# An antibody Fv against a YceI-like protein

A phenylalanine stands out from a strand near the end of our target, offering its ring to a binder. Around it lie a second phenylalanine, several valines and threonines, and a few charged side chains. The target is a lipid/polyisoprenoid-binding YceI-like domain-containing protein from Roseivirga, possibly just one domain of it.

Here is its sequence: MKSSNTSLKVILTLVMLSFAVSCGSGNSESSNSDRPFNPVGKWEYKVTTDVSYGEIDISKSGNTFKAVMTTEVFGTLDLMNLKIEENVLTADLDVGGTPAIIKCEFDGDDFTGAVVAGETTFPMVGQRAGD

And here is our starting Fv: VH: EVQLQQSGPELVKPGASVKMSCKASGYTFTRHSMHWVKQKPGQGLEWIGYIDPDDGETKYNEKFKGKATLTSDKSSSTAYMELSSLTSEDSAVYYCARNNPFDYWGQGTLVTVSA VL: DIVMTQSPATLSVTPGDRVSLSCRASQSILFFLHWYRQKSHESPRLLIKYAKILESGIPSRFSGSGSGSDFTLSINSVEPEDVGVYYCQNSLGGLITFGSGTKLEIK

Every structure and binding effect we discuss comes from computational prediction, with nothing measured at the bench. H: and L: mark the antibody's heavy and light chains, target residues have no prefix, and numbering runs sequentially along each chain. Each round alters the template, meaning the best design so far.

## Around Val51

We begin with H:Ser33→Gly + L:Tyr50→Leu, which gives a far poorer predicted binder. In the template, H:Ser33 rests against Val51, and L:Tyr50 lies on Val73 and Phe74. The variant cannot be placed reliably, so we have no new contacts to read. Removing a side chain at one patch and a ring at another may undermine both, but we cannot separate the effects.

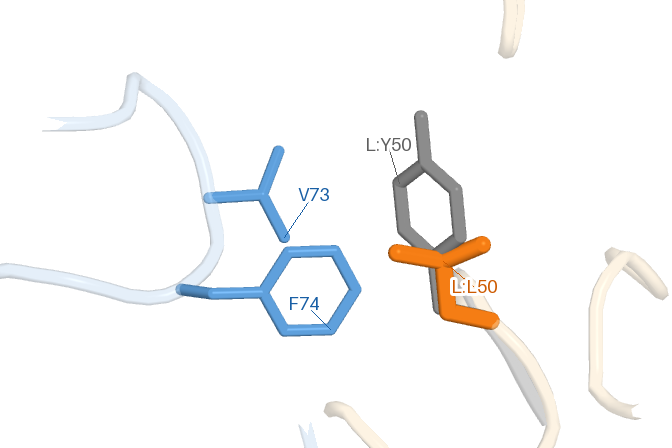
L:Tyr50→Leu near Val73 and Phe74, with the variant overlaid on the template's pose, the old side chain gray, the new one orange and target residues blue. Only one of the repeated predictions is pictured each time, with dashes for its possible hydrogen bonds; the text goes by what most predictions agree on, which may be fewer bonds.

Round two, again from the starting design, is H:Ser33→Ala + H:Tyr50→Phe, and it is predicted to strengthen binding greatly. Each change removes a hydroxyl. H:Ala33 keeps the contact with Val51, and H:Phe50 settles against that valine, where the tyrosine only grazed Thr48, Thr49 and Val51. Less polar surroundings plausibly suit a valine, although this round cannot say which change matters. The pair becomes our template.

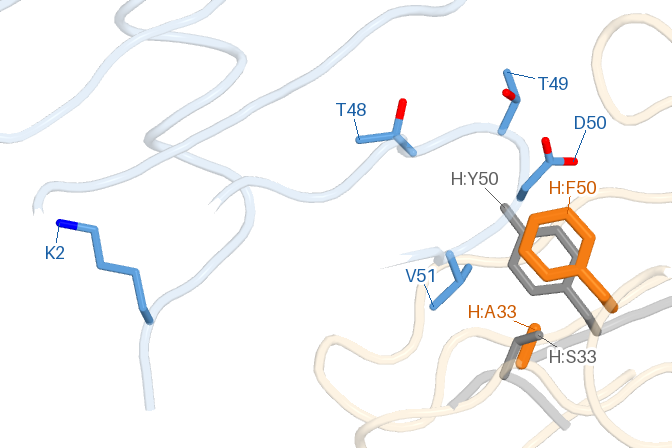
H:Ser33→Ala + H:Tyr50→Phe beside Thr48, Thr49, Asp50 and Val51.

Next comes H:His32→Lys, in CDR-H1, and the result is a better predicted binder. The histidine merely brushed Val51, whereas the lysine forms a salt bridge with Glu72. Its length and dependable positive charge probably explain the gain, and we carry it forward.

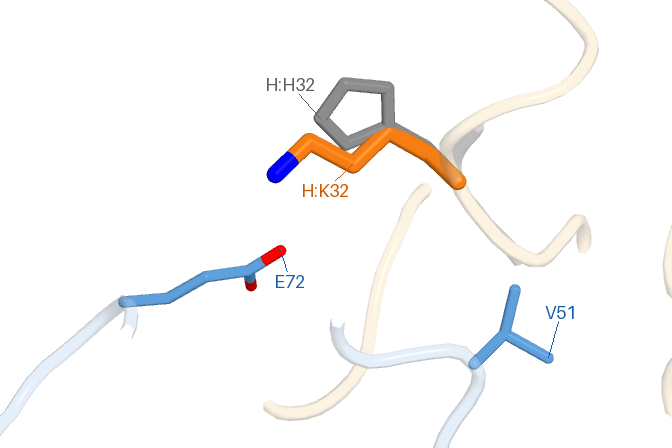
H:His32→Lys with Val51 and Glu72.

## The Phe122 patch

Round four combines H:Phe102→Leu + L:Phe32→Trp + L:Gly93→Leu and is predicted to stabilize the complex. L:Trp32 meets Phe122 as the phenylalanine did, but with a broader ring. L:Leu93 packs against Thr49, Thr120 and Phe122, which glycine hardly reached, while neighboring L:Leu92 leaves Thr120 and rests on Phe122. Neither residue at H:102 makes a lasting target contact. Fuller burial of Phe122 is a reasonable explanation, but no single change can claim the credit. All three enter the template.

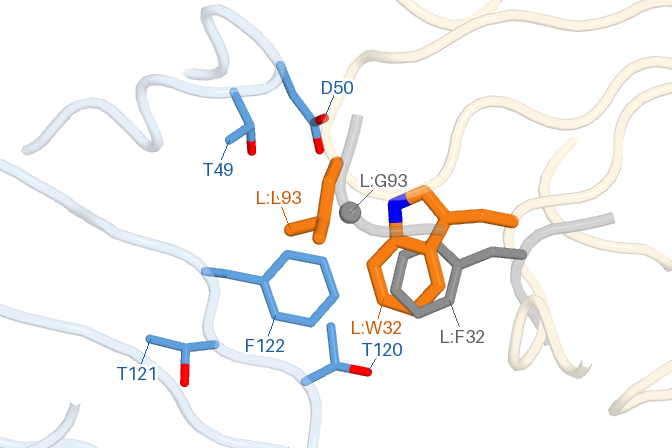
L:Phe32→Trp + L:Gly93→Leu near Thr49, Asp50, Thr120 and Phe122.

With L:Leu30→Ile, predicted binding stays about the same. Both isomers touch Phe122 from CDR-L1, and isoleucine also reaches Thr120. That extra contact apparently adds little, so leucine stays.

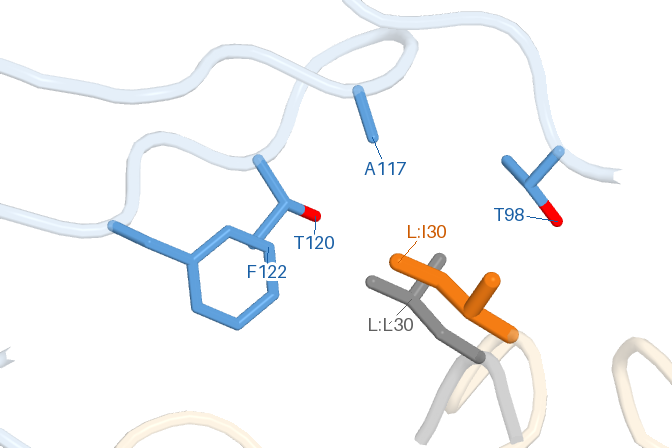
L:Leu30→Ile among Thr98, Ala117, Thr120 and Phe122.

## From Glu44 to the Asp50 loop

Round six, H:Arg31→Phe, is predicted to weaken binding. Arginine does two jobs here, pairing with Glu44 and lying against Tyr53. Phenylalanine cannot supply the charge, and its ring only skims Val51 and Tyr53. The loss of both interactions is the likely cost, and we keep arginine.

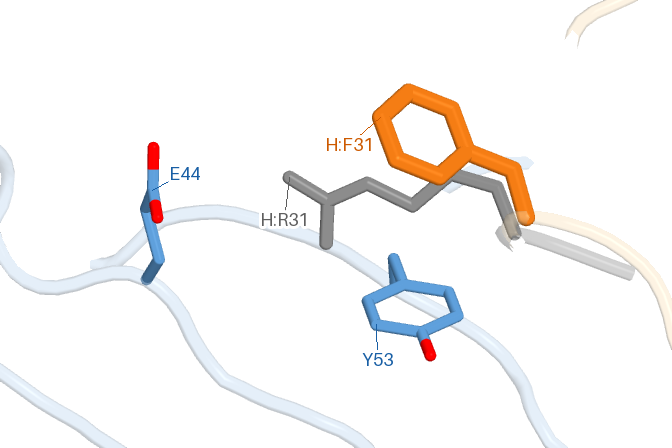
H:Arg31→Phe beside Glu44 and Tyr53.

In CDR-L3, L:Gly94→Asp yields a much poorer predicted binder. Glycine sits at the fringe of Thr49 and Asp50; aspartate just grazes Thr49. Elsewhere, H:Asn100 loses its hydrogen bond to Asp50 and L:Ile53 comes off Phe74, although L:Leu92 regains Thr120. The new carboxylate may repel Asp50, or the loop may need glycine's backbone freedom. Glycine remains.

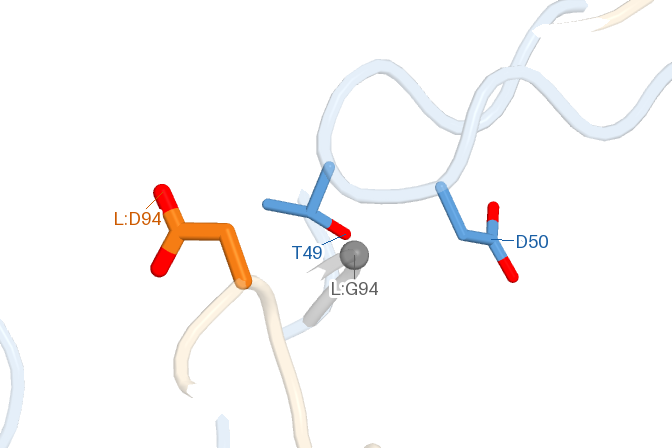
L:Gly94→Asp next to Thr49 and Asp50.

Round eight is H:Pro101→Ala, in CDR-H3, with no real change in predicted binding. Neither side chain holds on to the target, yet other contacts rearrange. H:Asn100 moves its hydrogen bond from Asp50 to the Thr49 backbone and packs against Asp50, which gains a hydrogen bond with L:Trp32. Meanwhile, H:Phe50 loses Val51, and H:Asp55 loses its salt bridge to Lys46. These trades seem to cancel, and the template keeps proline.

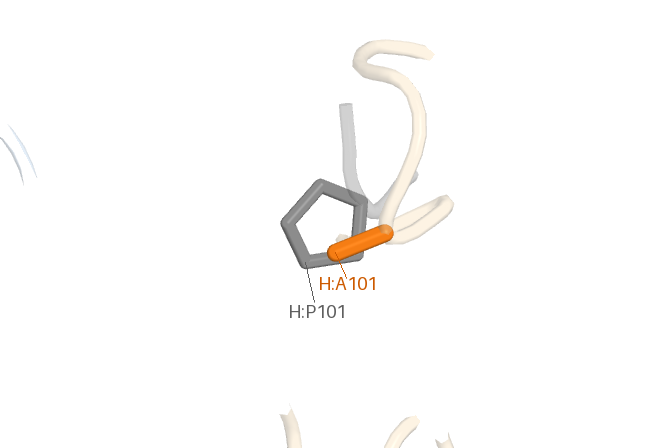
H:Pro101→Ala, with no target residue near enough to draw.

## Asp50, Val73 and Phe74

Now take H:Asn100→Gly + L:Tyr50→Ser, a pair predicted to destabilize the complex. Glycine gives up the hydrogen bond to Asp50. Serine still touches Phe74 but falls short of Val73. New contacts, from H:Lys59 to the Thr49 backbone and from H:Pro101 to Val73, apparently do not compensate. Either truncation could be responsible, and we keep neither.

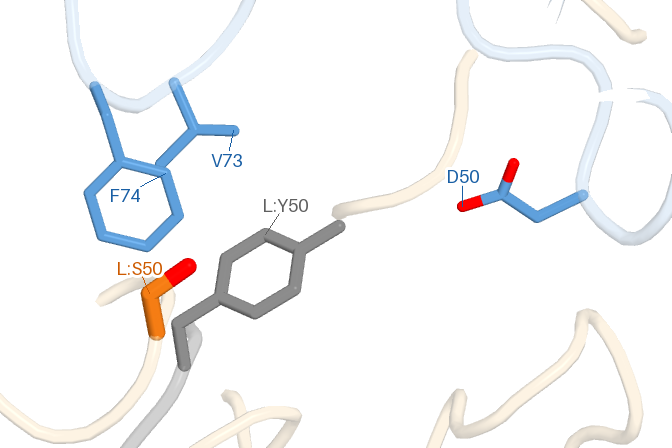
L:Tyr50→Ser with Asp50, Val73 and Phe74.

Round ten, L:Tyr50→Phe, produces a comparable predicted binder. The ring still covers Val73 and Phe74, while Asp50 picks up packing from H:Asn100 and a hydrogen bond from L:Trp32. So the hydroxyl looks dispensable. The ring may matter more, though leucine and serine were each tried only alongside another change. Tyrosine stays.

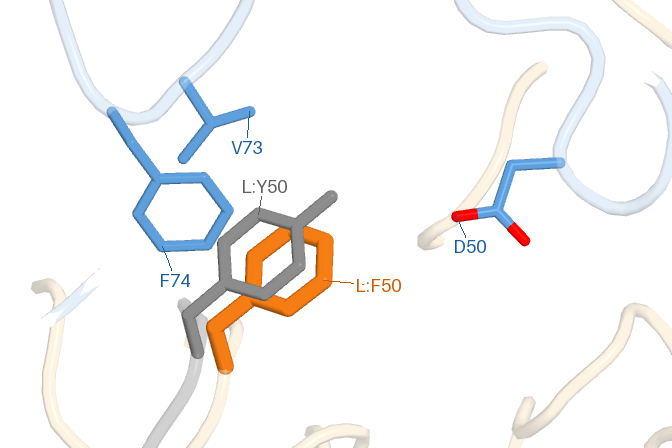
L:Tyr50→Phe with Asp50, Val73 and Phe74.

H:Asn100→Thr leaves the predicted stability of the complex essentially unchanged. In place of asparagine's hydrogen bond, threonine bonds to the Asp50 backbone and packs against that residue, and H:Lys59 bonds to the Thr49 backbone. Another small polar side chain can evidently serve here, but the template retains asparagine.

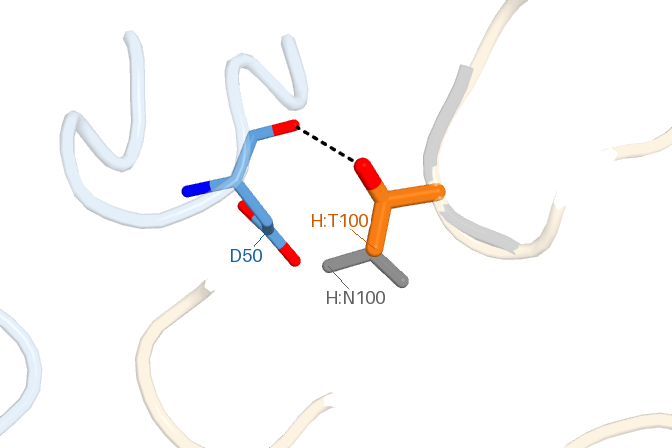
H:Asn100→Thr beside Asp50.

## Either side of Thr49

Round twelve brings L:Ser91→Tyr + L:Leu93→Tyr and is predicted to weaken binding sharply. Where serine scarcely met Asp50, L:Tyr91 packs against it and hydrogen-bonds to both it and the Thr49 backbone. But L:Tyr93 exchanges leucine's packing on Thr49, Thr120 and Phe122 for a hydrogen bond to the Glu119 backbone. The antibody shifts, parting L:Leu92 from Phe122 and L:Ile53 from Phe74, and breaking the bond between H:Asn100 and Asp50. Two large rings may be more than this space holds, despite the new hydrogen bonds. Both are dropped.

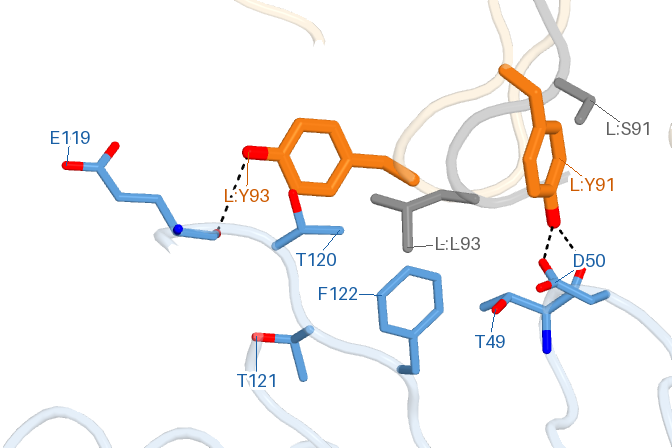
L:Ser91→Tyr + L:Leu93→Tyr near Thr49, Asp50, Glu119, Thr120 and Phe122.

With H:Phe50→Tyr + H:Pro101→Ala, predicted binding is about level with the template, which we keep. The restored tyrosine only brushes Thr48, Thr49 and Val51, and the other contacts rearrange as in round eight. Since H:Pro101→Ala was neutral alone, the hydroxyl at H:50 seems to matter little, at least in this background. That points, indirectly, to H:Ala33 as the main source of round two's gain.

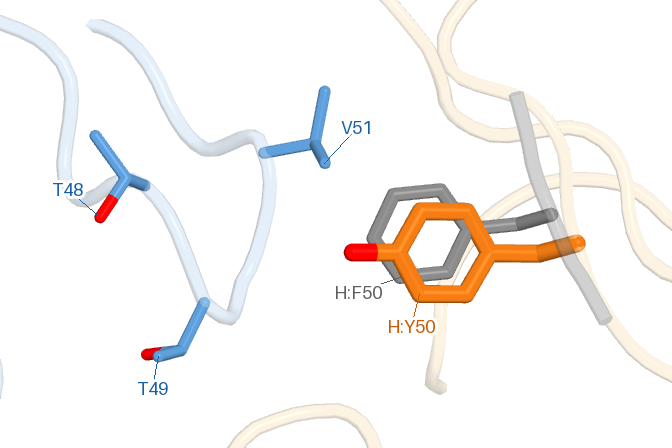
H:Phe50→Tyr beside Thr48, Thr49 and Val51.

Round fourteen, H:Asn99→Ser + L:Leu30→Met + L:Ser91→Ala, makes a poorer predicted binder. Methionine extends leucine's contact with Phe122 to Ala117 and Thr120. The faint contact at H:99 moves from Glu72 to Asp50, L:91 loses its light touch on Asp50, and H:Asn100 loses its hydrogen bond there. Disturbing the polar groups around Asp50 may outweigh the added packing, but the three changes cannot be disentangled, and none is kept.

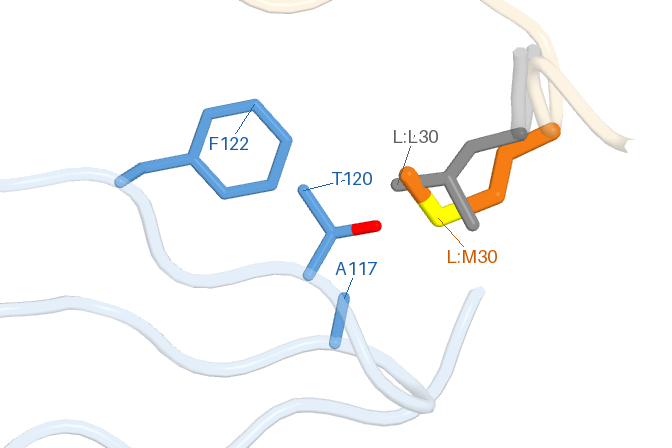
L:Leu30→Met with Ala117, Thr120 and Phe122.

## The whole interface

The best design is the template from round four, carrying H:His32→Lys + H:Ser33→Ala + H:Tyr50→Phe + H:Phe102→Leu + L:Phe32→Trp + L:Gly93→Leu. It is a far better predicted binder than the starting Fv, and its interface is modelled with confidence.

Its sequence is: VH: EVQLQQSGPELVKPGASVKMSCKASGYTFTRKAMHWVKQKPGQGLEWIGFIDPDDGETKYNEKFKGKATLTSDKSSSTAYMELSSLTSEDSAVYYCARNNPLDYWGQGTLVTVSA VL: DIVMTQSPATLSVTPGDRVSLSCRASQSILFWLHWYRQKSHESPRLLIKYAKILESGIPSRFSGSGSGSDFTLSINSVEPEDVGVYYCQNSLLGLITFGSGTKLEIK

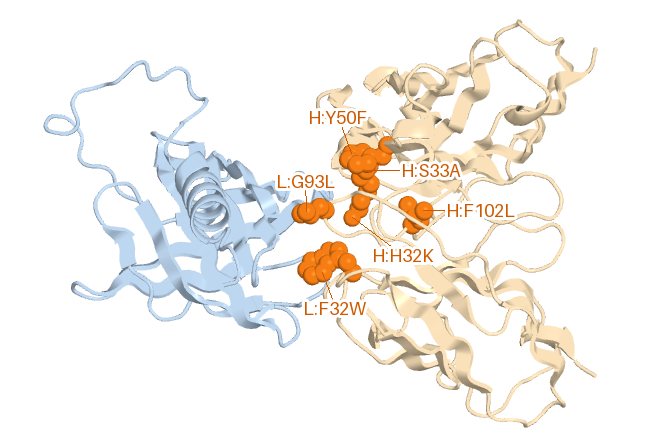
The final complex, with the target pale blue, the binder pale orange and side chains that differ from the start as orange spheres.

So what does this target want? On the heavy chain, the predictions favor complementary charges: H:Arg31 for Glu44, H:Lys32 for Glu72, and H:Asp52, H:Asp54 and H:Asp55 around Lys46. They favor alanine at H:33 and an aromatic ring at H:50 beside Val51, with a small hydrogen-bonding residue at H:100 for the Asp50 loop.

On the light chain, they favor hydrophobic cover for both phenylalanines. L:Phe31, L:Ile53 and a ring at L:50 meet Phe74, while L:Leu30, L:Trp32, L:Leu92 and L:Leu93 surround Phe122.

They argue against phenylalanine at H:31, aspartate at L:94, paired tyrosines at L:91 and L:93, and losing the L:50 ring together with the side chain at H:33 or H:100. Added contacts alone do not ensure stronger predicted binding, especially when they displace ones already in place.